# Side-chain swaps in a nanobody designed against ribosome-binding factor A

Target, ribosome-binding factor A from an unclassified Candidatus Omnitrophota bacterium: MSQRSEQVAEELRKIISVILLEDINDPRKGFITITRIALTSDLRFARIFYSVLGDDATKENTRAVLEENAGYIRKLAAEQINMKYAIELKFELDKSIEHSFHIDEVLKKLKKNETVDES

Starting nanobody, numbered sequentially rather than by an antibody scheme: QVQLQESGGGLVQAGGSLRLSCAASRSNLRILAINWYRQPPGMQRELVATINSKGGTGYADSVKGRFTISRDRARNTVYLQMNSLKPEDTGVYYCNALAFDEDEGEYNFYWGQGTQVTVSS

Backbone model:
């Protein structure tokens, strides 16, 4: 992602996280964390990766809530983001959260401190 | 500057207990949710517990029934009570908050520095 795409993706992550906490009141929602956003270089489409605490039934309920509210979430996000158009959103359960976070954490440690004991 | 401060980590024998604390260093933060993550040695960070501004709590299956997250509103501190600790609970524990910064007028994510928990068998 470009530097601008990274900035927009991080802003979108904050905005959507607040929307999910404050504006989605469906009791099936669960405890959702936005783990990362993959935004296209033209800034028109965002894959919103999330995790949910709980079993498979909870994960399915959360998926349904997000799907049912996707248009509403997109509208609220568009009102808050400084863009000419609403970014299209697709919510995806982060089944590879270990892969996404682990690779980033390892690379950061290798760049910062290649010889120090891990804590 | 670090906006969150964890404490309460240490070395404990299996079956023991520890209480972690997460305190905001600034009173101008309005906390919407606090999360506890842990990073086992050589593994990625994983979410273990969460508490939101409405008092709702959630737990990872691996810690459910053993860990309890709570908030002391008078002390503006969130606690993670960890009971019946196992060697697999070993790792660095981080608190993370989604909060409104009343001075900047915006929401942000904040991370603590982490506190080491080591459970010996």
């Amino acid at each position: 992602m470009s530097q601008r795409s990274e900035q927009v993706a991080e802003e979108l992550r904050k905005i959507i996280s607040v929307i999910l906490l404050e504006d989605i009141n469906d009791p099936r929602k669960g405890f959702i964390t936005i783990t990362r956003i993959a935004l296209t270089s033209d800034l028109r489409f965002a894959r919103i990766f999330y995790s949910v605490l709980g079993d498979d039934a909870t994960k399915e309920n959360t998926r349904a809530v997000l799907e049912e509210n996707a248009g509403y979430i997109r509208k609220l996000a568009a009102e808050q983001i400084n863009m000419k158009y609403a970014i299209e959103l697709k919510f995806e359960l982060d089944k590879s959260i270990e892969h996404s976070f682990h690779i980033d954490e390892v690379l950061k440690k290798l760049k910062k401190n290649e010889t120090v004991d891990e804590s | 500057q670090v906006q969150l401060q964890e404490s309460g980590g240490g070395l404990v024998q299996a079956g023991g207990s520890l209480r972690l604390s997460c305190a905001a260093s600034r009173s101008n933060l309005r906390i919407l949710a606090i999360n506890w993550y842990r990073q086992p040695p050589g593994m990625q960070r994983e979410l273990v517990a969460t508490i939101n501004s409405k008092g709702g709590t959630g737990y990872a299956d691996s810690v459910k029934g053993r860990f309890t997250i709570s908030r002391d509103r008078a002390r503006n501190t969130v606690y993670l009570q960890m009971n019946s600790l196992k060697p697999e609970d070993t790792g660095v524990y981080y608190c993370n908050a989604l909060a409104f910064d009343e001075d900047e007028g915006e929401y942000n994510f904040y991370w603590g520095q982490g506190t080491q928990v080591t459970v010996s068998s």

All structures and outcomes here are computed predictions, and no binding has been measured.

## Mutant 1

The starting design, which is the first reference, receives three swaps: threonine 50 to tryptophan, asparagine 52 to glycine and phenylalanine 109 to tyrosine. In CDR2, Thr50 rests against target Phe31 and Leu53, while Asn52 grazes target Leu21 and Phe31. Phe109, in CDR3, lies against target Arg13 and Lys14.

Predicted binding is greatly reduced, and no reliable complex emerges. Tryptophan may be too large for the threonine's place, although the other swaps could also be responsible.

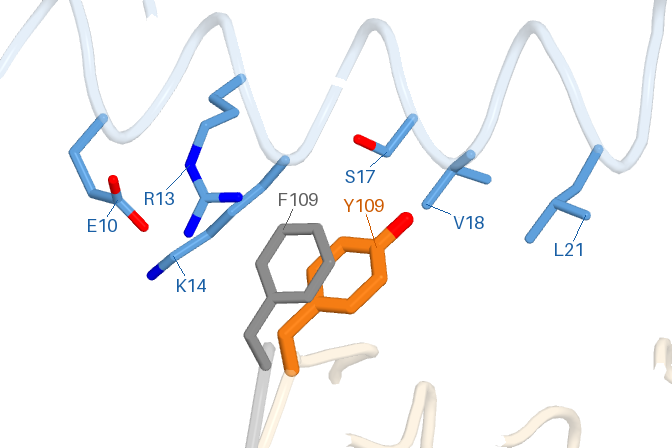
Binder phenylalanine 109 to tyrosine, overlaid on the reference pose near target Arg13 and Lys14, with the old side chain gray, the new one orange and target residues blue. Here and below, any dashes link polar atoms that lie close in one sampled model; the discussion ignores those that don't recur across predictions.

## Mutant 2

This mutant changes leucine 32 to isoleucine and asparagine 52 to glycine. Leu32, in CDR1, sits against Val18 and Glu22 on a target helix, whereas Asn52 makes only glancing contact.

The pair is predicted to be very harmful, leaving the nanobody's placement uncertain. Isoleucine branches closer to the backbone and may fit the helix poorly. Alternatively, Gly52, shared with mutant 1, may loosen CDR2.

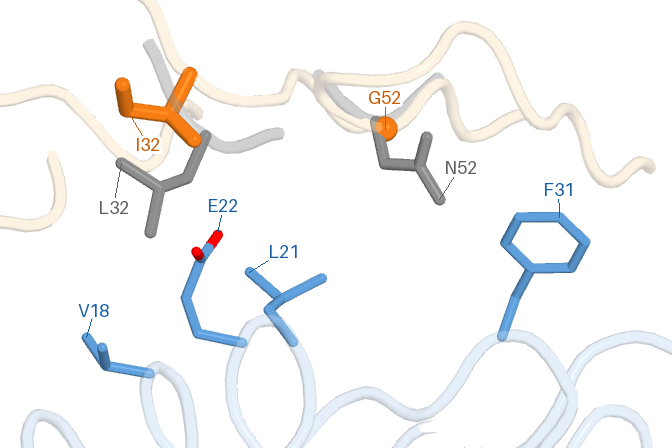
Binder leucine 32 to isoleucine and asparagine 52 to glycine, overlaid on the reference pose beside target Val18, Leu21, Glu22 and Phe31.

## Mutant 3

Two CDR3 charges are reversed: glutamate 102 to arginine and glutamate 106 to arginine. Neither glutamate has a lasting contact with the target.

Predicted binding is essentially unchanged. The pose shifts, Arg106 approaches the similarly charged target Lys14, and framework Gln44 loses contact with target Glu98 and His102. These loop positions appear to tolerate either charge.

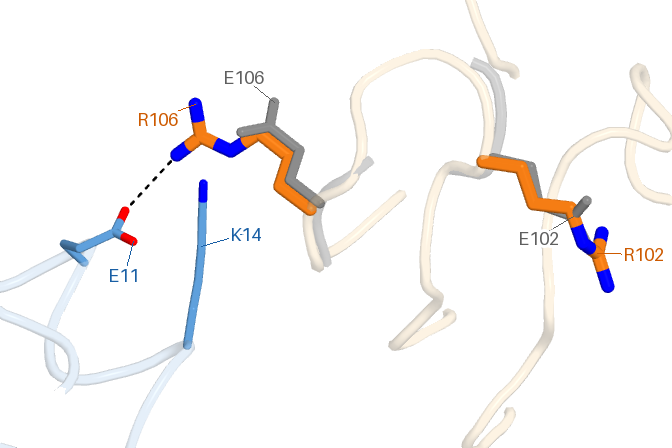
Binder glutamates 102 and 106 to arginine near target Glu11 and Lys14, with the reference overlaid on the mutant's pose.

## Mutant 4

The swaps are threonine 57 to proline, leucine 98 to valine and tyrosine 107 to glycine. Thr57, in CDR2, brushes target Phe31. In CDR3, Leu98 contacts target Ser17 and Val18, and Tyr107 also covers Val18.

The mutant is far inferior by the score and has no dependable pose. Shortening one side chain and deleting another plausibly uncovers the hydrophobic Val18, while proline may distort CDR2.

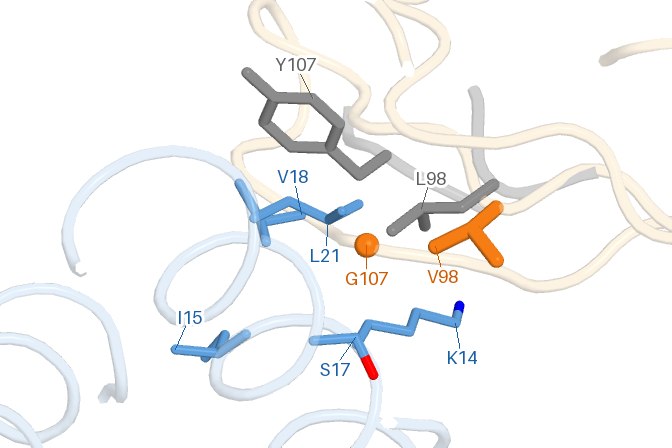
Binder leucine 98 to valine and tyrosine 107 to glycine, overlaid on the reference pose around target Ser17 and Val18.

## Mutant 5

This mutant combines glycine 56 to aspartate, phenylalanine 100 to tryptophan and asparagine 108 to aspartate. Gly56, in CDR2, only skims target Phe31. In CDR3, Phe100 has no persistent contact, and Asn108 hydrogen-bonds to target Lys14.

Together the swaps are predicted to be harmless, with no clear gain. Asp56 settles against Phe31, and Trp100 remains unengaged. Asp108 forms a salt bridge with Lys14 but also nears target Glu10, whose negative charge may offset the benefit.

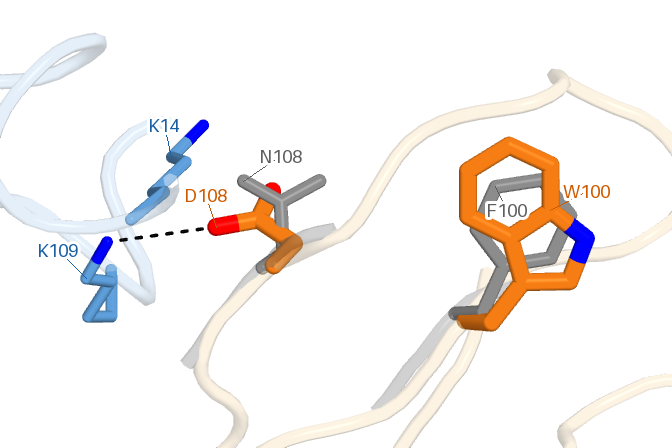
Binder asparagine 108 to aspartate and phenylalanine 100 to tryptophan, with target Lys14 and Lys109 and the reference overlaid on the mutant's pose.

## Mutant 6

Two side chains touching target Val18 grow: leucine 32 to phenylalanine and tyrosine 107 to tryptophan. Leu32 also contacts target Glu22.

Predicted binding is sharply reduced, and the complex cannot be placed with confidence. Both replacements are hydrophobic, so crowding against the helix is a likelier explanation than polarity.

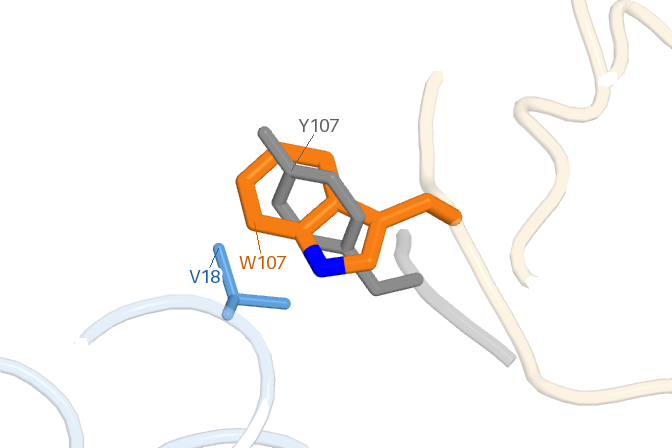
Binder tyrosine 107 to tryptophan, overlaid on the reference pose beside target Val18.

## Mutant 7

The swaps are isoleucine 34 to methionine, glycine 56 to aspartate and glutamate 106 to arginine. Ile34, in CDR1, and Glu106 make no sustained target contact, and Gly56 lightly touches target Phe31.

Predicted binding is improved, and this mutant becomes the reference, carrying all three swaps forward. Asp56 lies against Phe31, Met34 and Arg106 stay unengaged, and binder Gln44 leaves target Glu98 and His102. The added packing may help, but it also appears in mutant 5 without a gain, so the contacts do not settle the cause.

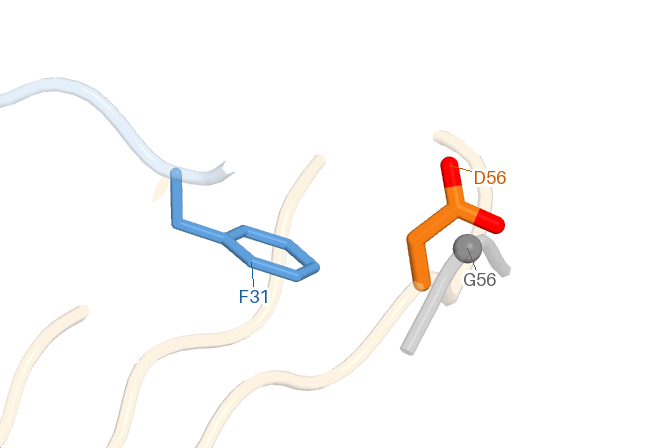
Binder glycine 56 to aspartate beside target Phe31.

## Mutant 8

This mutant changes leucine 32 to lysine and tyrosine 107 to glutamate. In the current reference, Leu32 contacts target Val18, Leu21 and Glu22, and Tyr107 rests on Val18.

The swaps are predicted to be strongly harmful, and no credible pose results. Although lysine could in principle pair with Glu22, burying charges against Val18 and Leu21 probably costs too much.

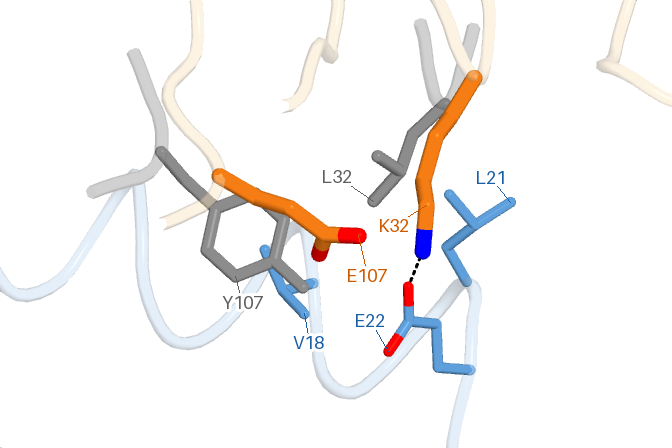
Binder leucine 32 to lysine and tyrosine 107 to glutamate near target Val18, Leu21 and Glu22.

## Mutant 9

Both swaps fall in CDR3: glycine 105 to lysine and asparagine 108 to aspartate. Gly105 has no regular target partner, while Asn108 hydrogen-bonds to target Lys14.

The mutant is superior by the score and becomes the reference, with both swaps retained. Lys105 makes no lasting contact. Asp108 forms a salt bridge with Lys14, this time without the close approach to target Glu10 seen in mutant 5. That charge pairing is a plausible source of the gain, though Lys105 may contribute indirectly.

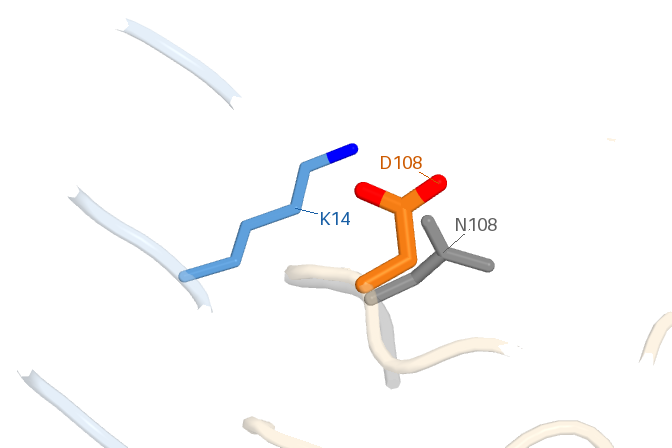
Binder asparagine 108 to aspartate beside target Lys14.

## Mutant 10

The swaps are threonine 57 to phenylalanine, tyrosine 59 to phenylalanine and phenylalanine 109 to tryptophan. In CDR2, Thr57 and Tyr59 graze target Phe31 and Leu53, respectively. Phe109 lies against target Arg13 and Lys14.

Predicted binding is reduced. The new CDR2 rings still make only marginal contact, and Trp109 keeps Arg13 but loses Lys14. The larger ring may fit less well along the hydrocarbon stems of these basic residues.

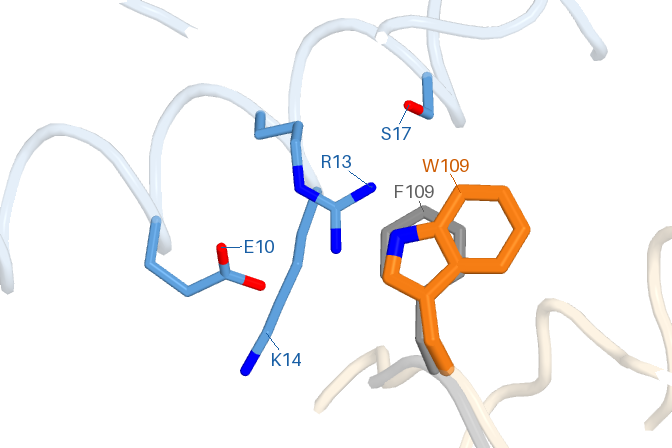
Binder phenylalanine 109 to tryptophan among target Glu10, Arg13, Lys14 and Ser17.

## Mutant 11

This mutant combines tyrosine 59 to methionine, tyrosine 107 to histidine and aspartate 108 to leucine. Tyr59 brushes target Leu53, Tyr107 covers target Val18, and Asp108 pairs with target Lys14.

By the score it is far inferior, with no trustworthy pose. Leucine cannot form the salt bridge, and histidine offers Val18 a smaller, more polar ring, so the losses may compound.

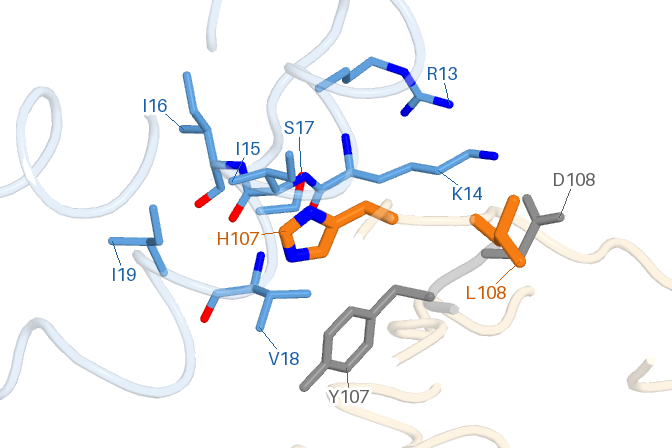
Binder tyrosine 107 to histidine and aspartate 108 to leucine, overlaid on the reference pose near target Lys14 and Val18.

## Mutant 12

The swaps are asparagine 28 to serine in CDR1, and phenylalanine 100 to arginine and lysine 105 to arginine in CDR3. None of the old residues consistently touches the target.

Predicted binding is about unchanged. The replacements also stay out of contact, which probably explains their tolerance. Binder Leu98 gains contact with target Leu21, without evident benefit.

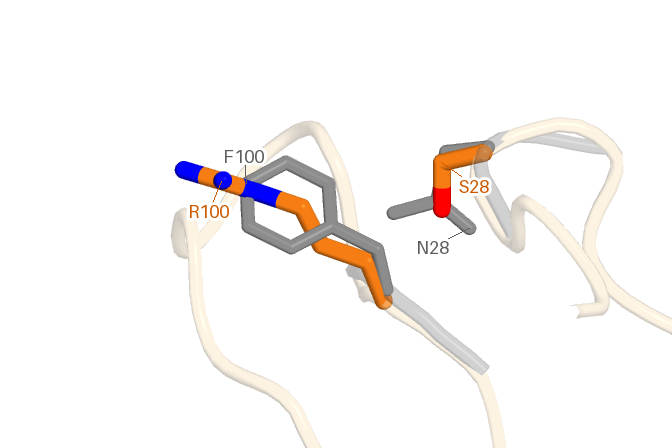
Binder asparagine 28 to serine and phenylalanine 100 to arginine, with the reference overlaid on the mutant's pose and no target residue near enough to draw.

## Mutant 13

This mutant pairs glycine 58 to asparagine with phenylalanine 109 to tryptophan. Gly58, in CDR2, skims target Phe31 and Leu53, and Phe109 contacts target Arg13 and Lys14.

The combination is predicted to be very harmful, and the placement becomes unreliable. Since mutant 10 holds a pose with Trp109, suspicion falls on Asn58, whose side chain may lack room beside the target loops.

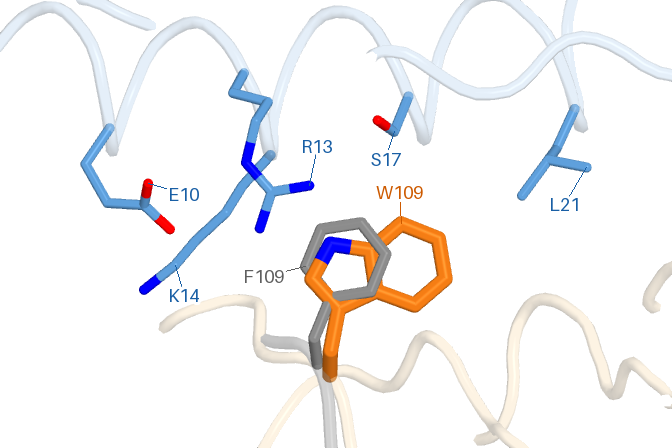
Binder phenylalanine 109 to tryptophan near target Arg13, Lys14 and Ser17.

## Mutant 14

Here glycine 58 to asparagine accompanies leucine 98 to tyrosine. Gly58 lies at the edge of target Phe31 and Leu53, while Leu98 sits on target Ser17 and Val18.

Predicted binding is greatly reduced. The nanobody adopts a different pose, in which Asn58 has no stable contact and Tyr98 meets target Phe31 and hydrogen-bonds to the backbone of target Ile32. The added bulk at either position may be incompatible with the original fit.

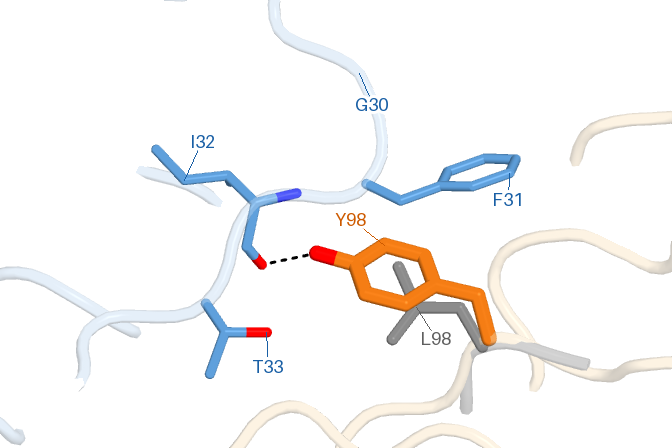
Binder leucine 98 to tyrosine near target Phe31 and Ile32, with the reference overlaid on the mutant's pose.

## Mutant 15

The swaps are lysine 54 to glutamate, aspartate 56 to glycine and tyrosine 107 to histidine. Lys54, in CDR2, grazes target Asn25, Asp56 rests on target Phe31, and Tyr107 covers target Val18.

The mutant is inferior by the score. The pose shifts, Glu54 makes no lasting contact, and Gly56 only skims Phe31, so thinner CDR2 packing may contribute. His107 still contacts Val18, suggesting that histidine alone does not explain the lost pose in mutant 11.

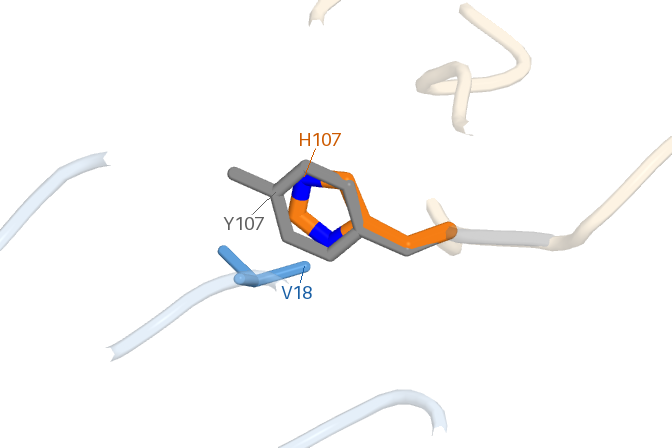
Binder tyrosine 107 to histidine beside target Val18, with the reference overlaid on the mutant's pose.

## Mutant 16

This mutant changes leucine 98 to methionine and phenylalanine 109 to leucine. Leu98 contacts target Ser17 and Val18, and Phe109 contacts target Arg13 and Lys14.

Predicted binding is severely reduced, with no convincing complex. Both positions remain hydrophobic, which suggests that shape matters at one or both: methionine is more flexible, and leucine lacks a flat ring.

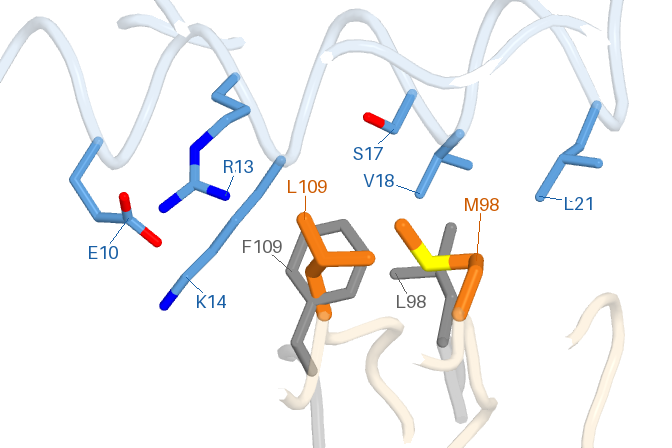
Binder leucine 98 to methionine and phenylalanine 109 to leucine along target Arg13, Lys14, Ser17 and Val18.

## Final design and what the target favors

Mutant 9 is the best design overall, with Met34, Asp56, Lys105, Arg106 and Asp108 carried forward. It is far superior to the start by the score, although confidence in its predicted interface is moderate.

Final nanobody: QVQLQESGGGLVQAGGSLRLSCAASRSNLRILAMNWYRQPPGMQRELVATINSKGDTGYADSVKGRFTISRDRARNTVYLQMNSLKPEDTGVYYCNALAFDEDEKRYDFYWGQGTQVTVSS

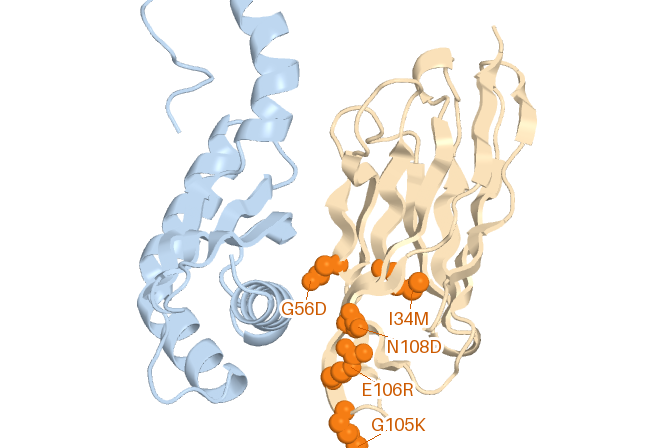
The final complex, with the target pale blue, the binder pale orange and side chains that differ from the start as orange spheres.

The predictions favor closely fitted hydrophobic cover for the target helix. Binder Leu32, Leu98 and Tyr107 surround target Val18, binder Ala33 meets target Leu21, and binder Phe109 lies along target Arg13 and Lys14. An aspartate at binder position 108 suits Lys14, even though binder Arg106 places a like charge nearby.

At the target loops, the favored arrangement puts binder Thr50 and Asp56 against Phe31 and framework Leu47 against Leu53, while keeping Asn52 and Gly58. Binder positions 28, 100, 102, 105 and 106 appear more permissive.

The predictions disfavor charges against Val18, added bulk at binder positions 50 and 58, and loss of the Lys14 partner. Every mutant altering Leu32, Leu98, Tyr107 or Phe109 is inferior by the score, even with conservative replacements. Because swaps always come in combination, these preferences for individual positions remain inferences.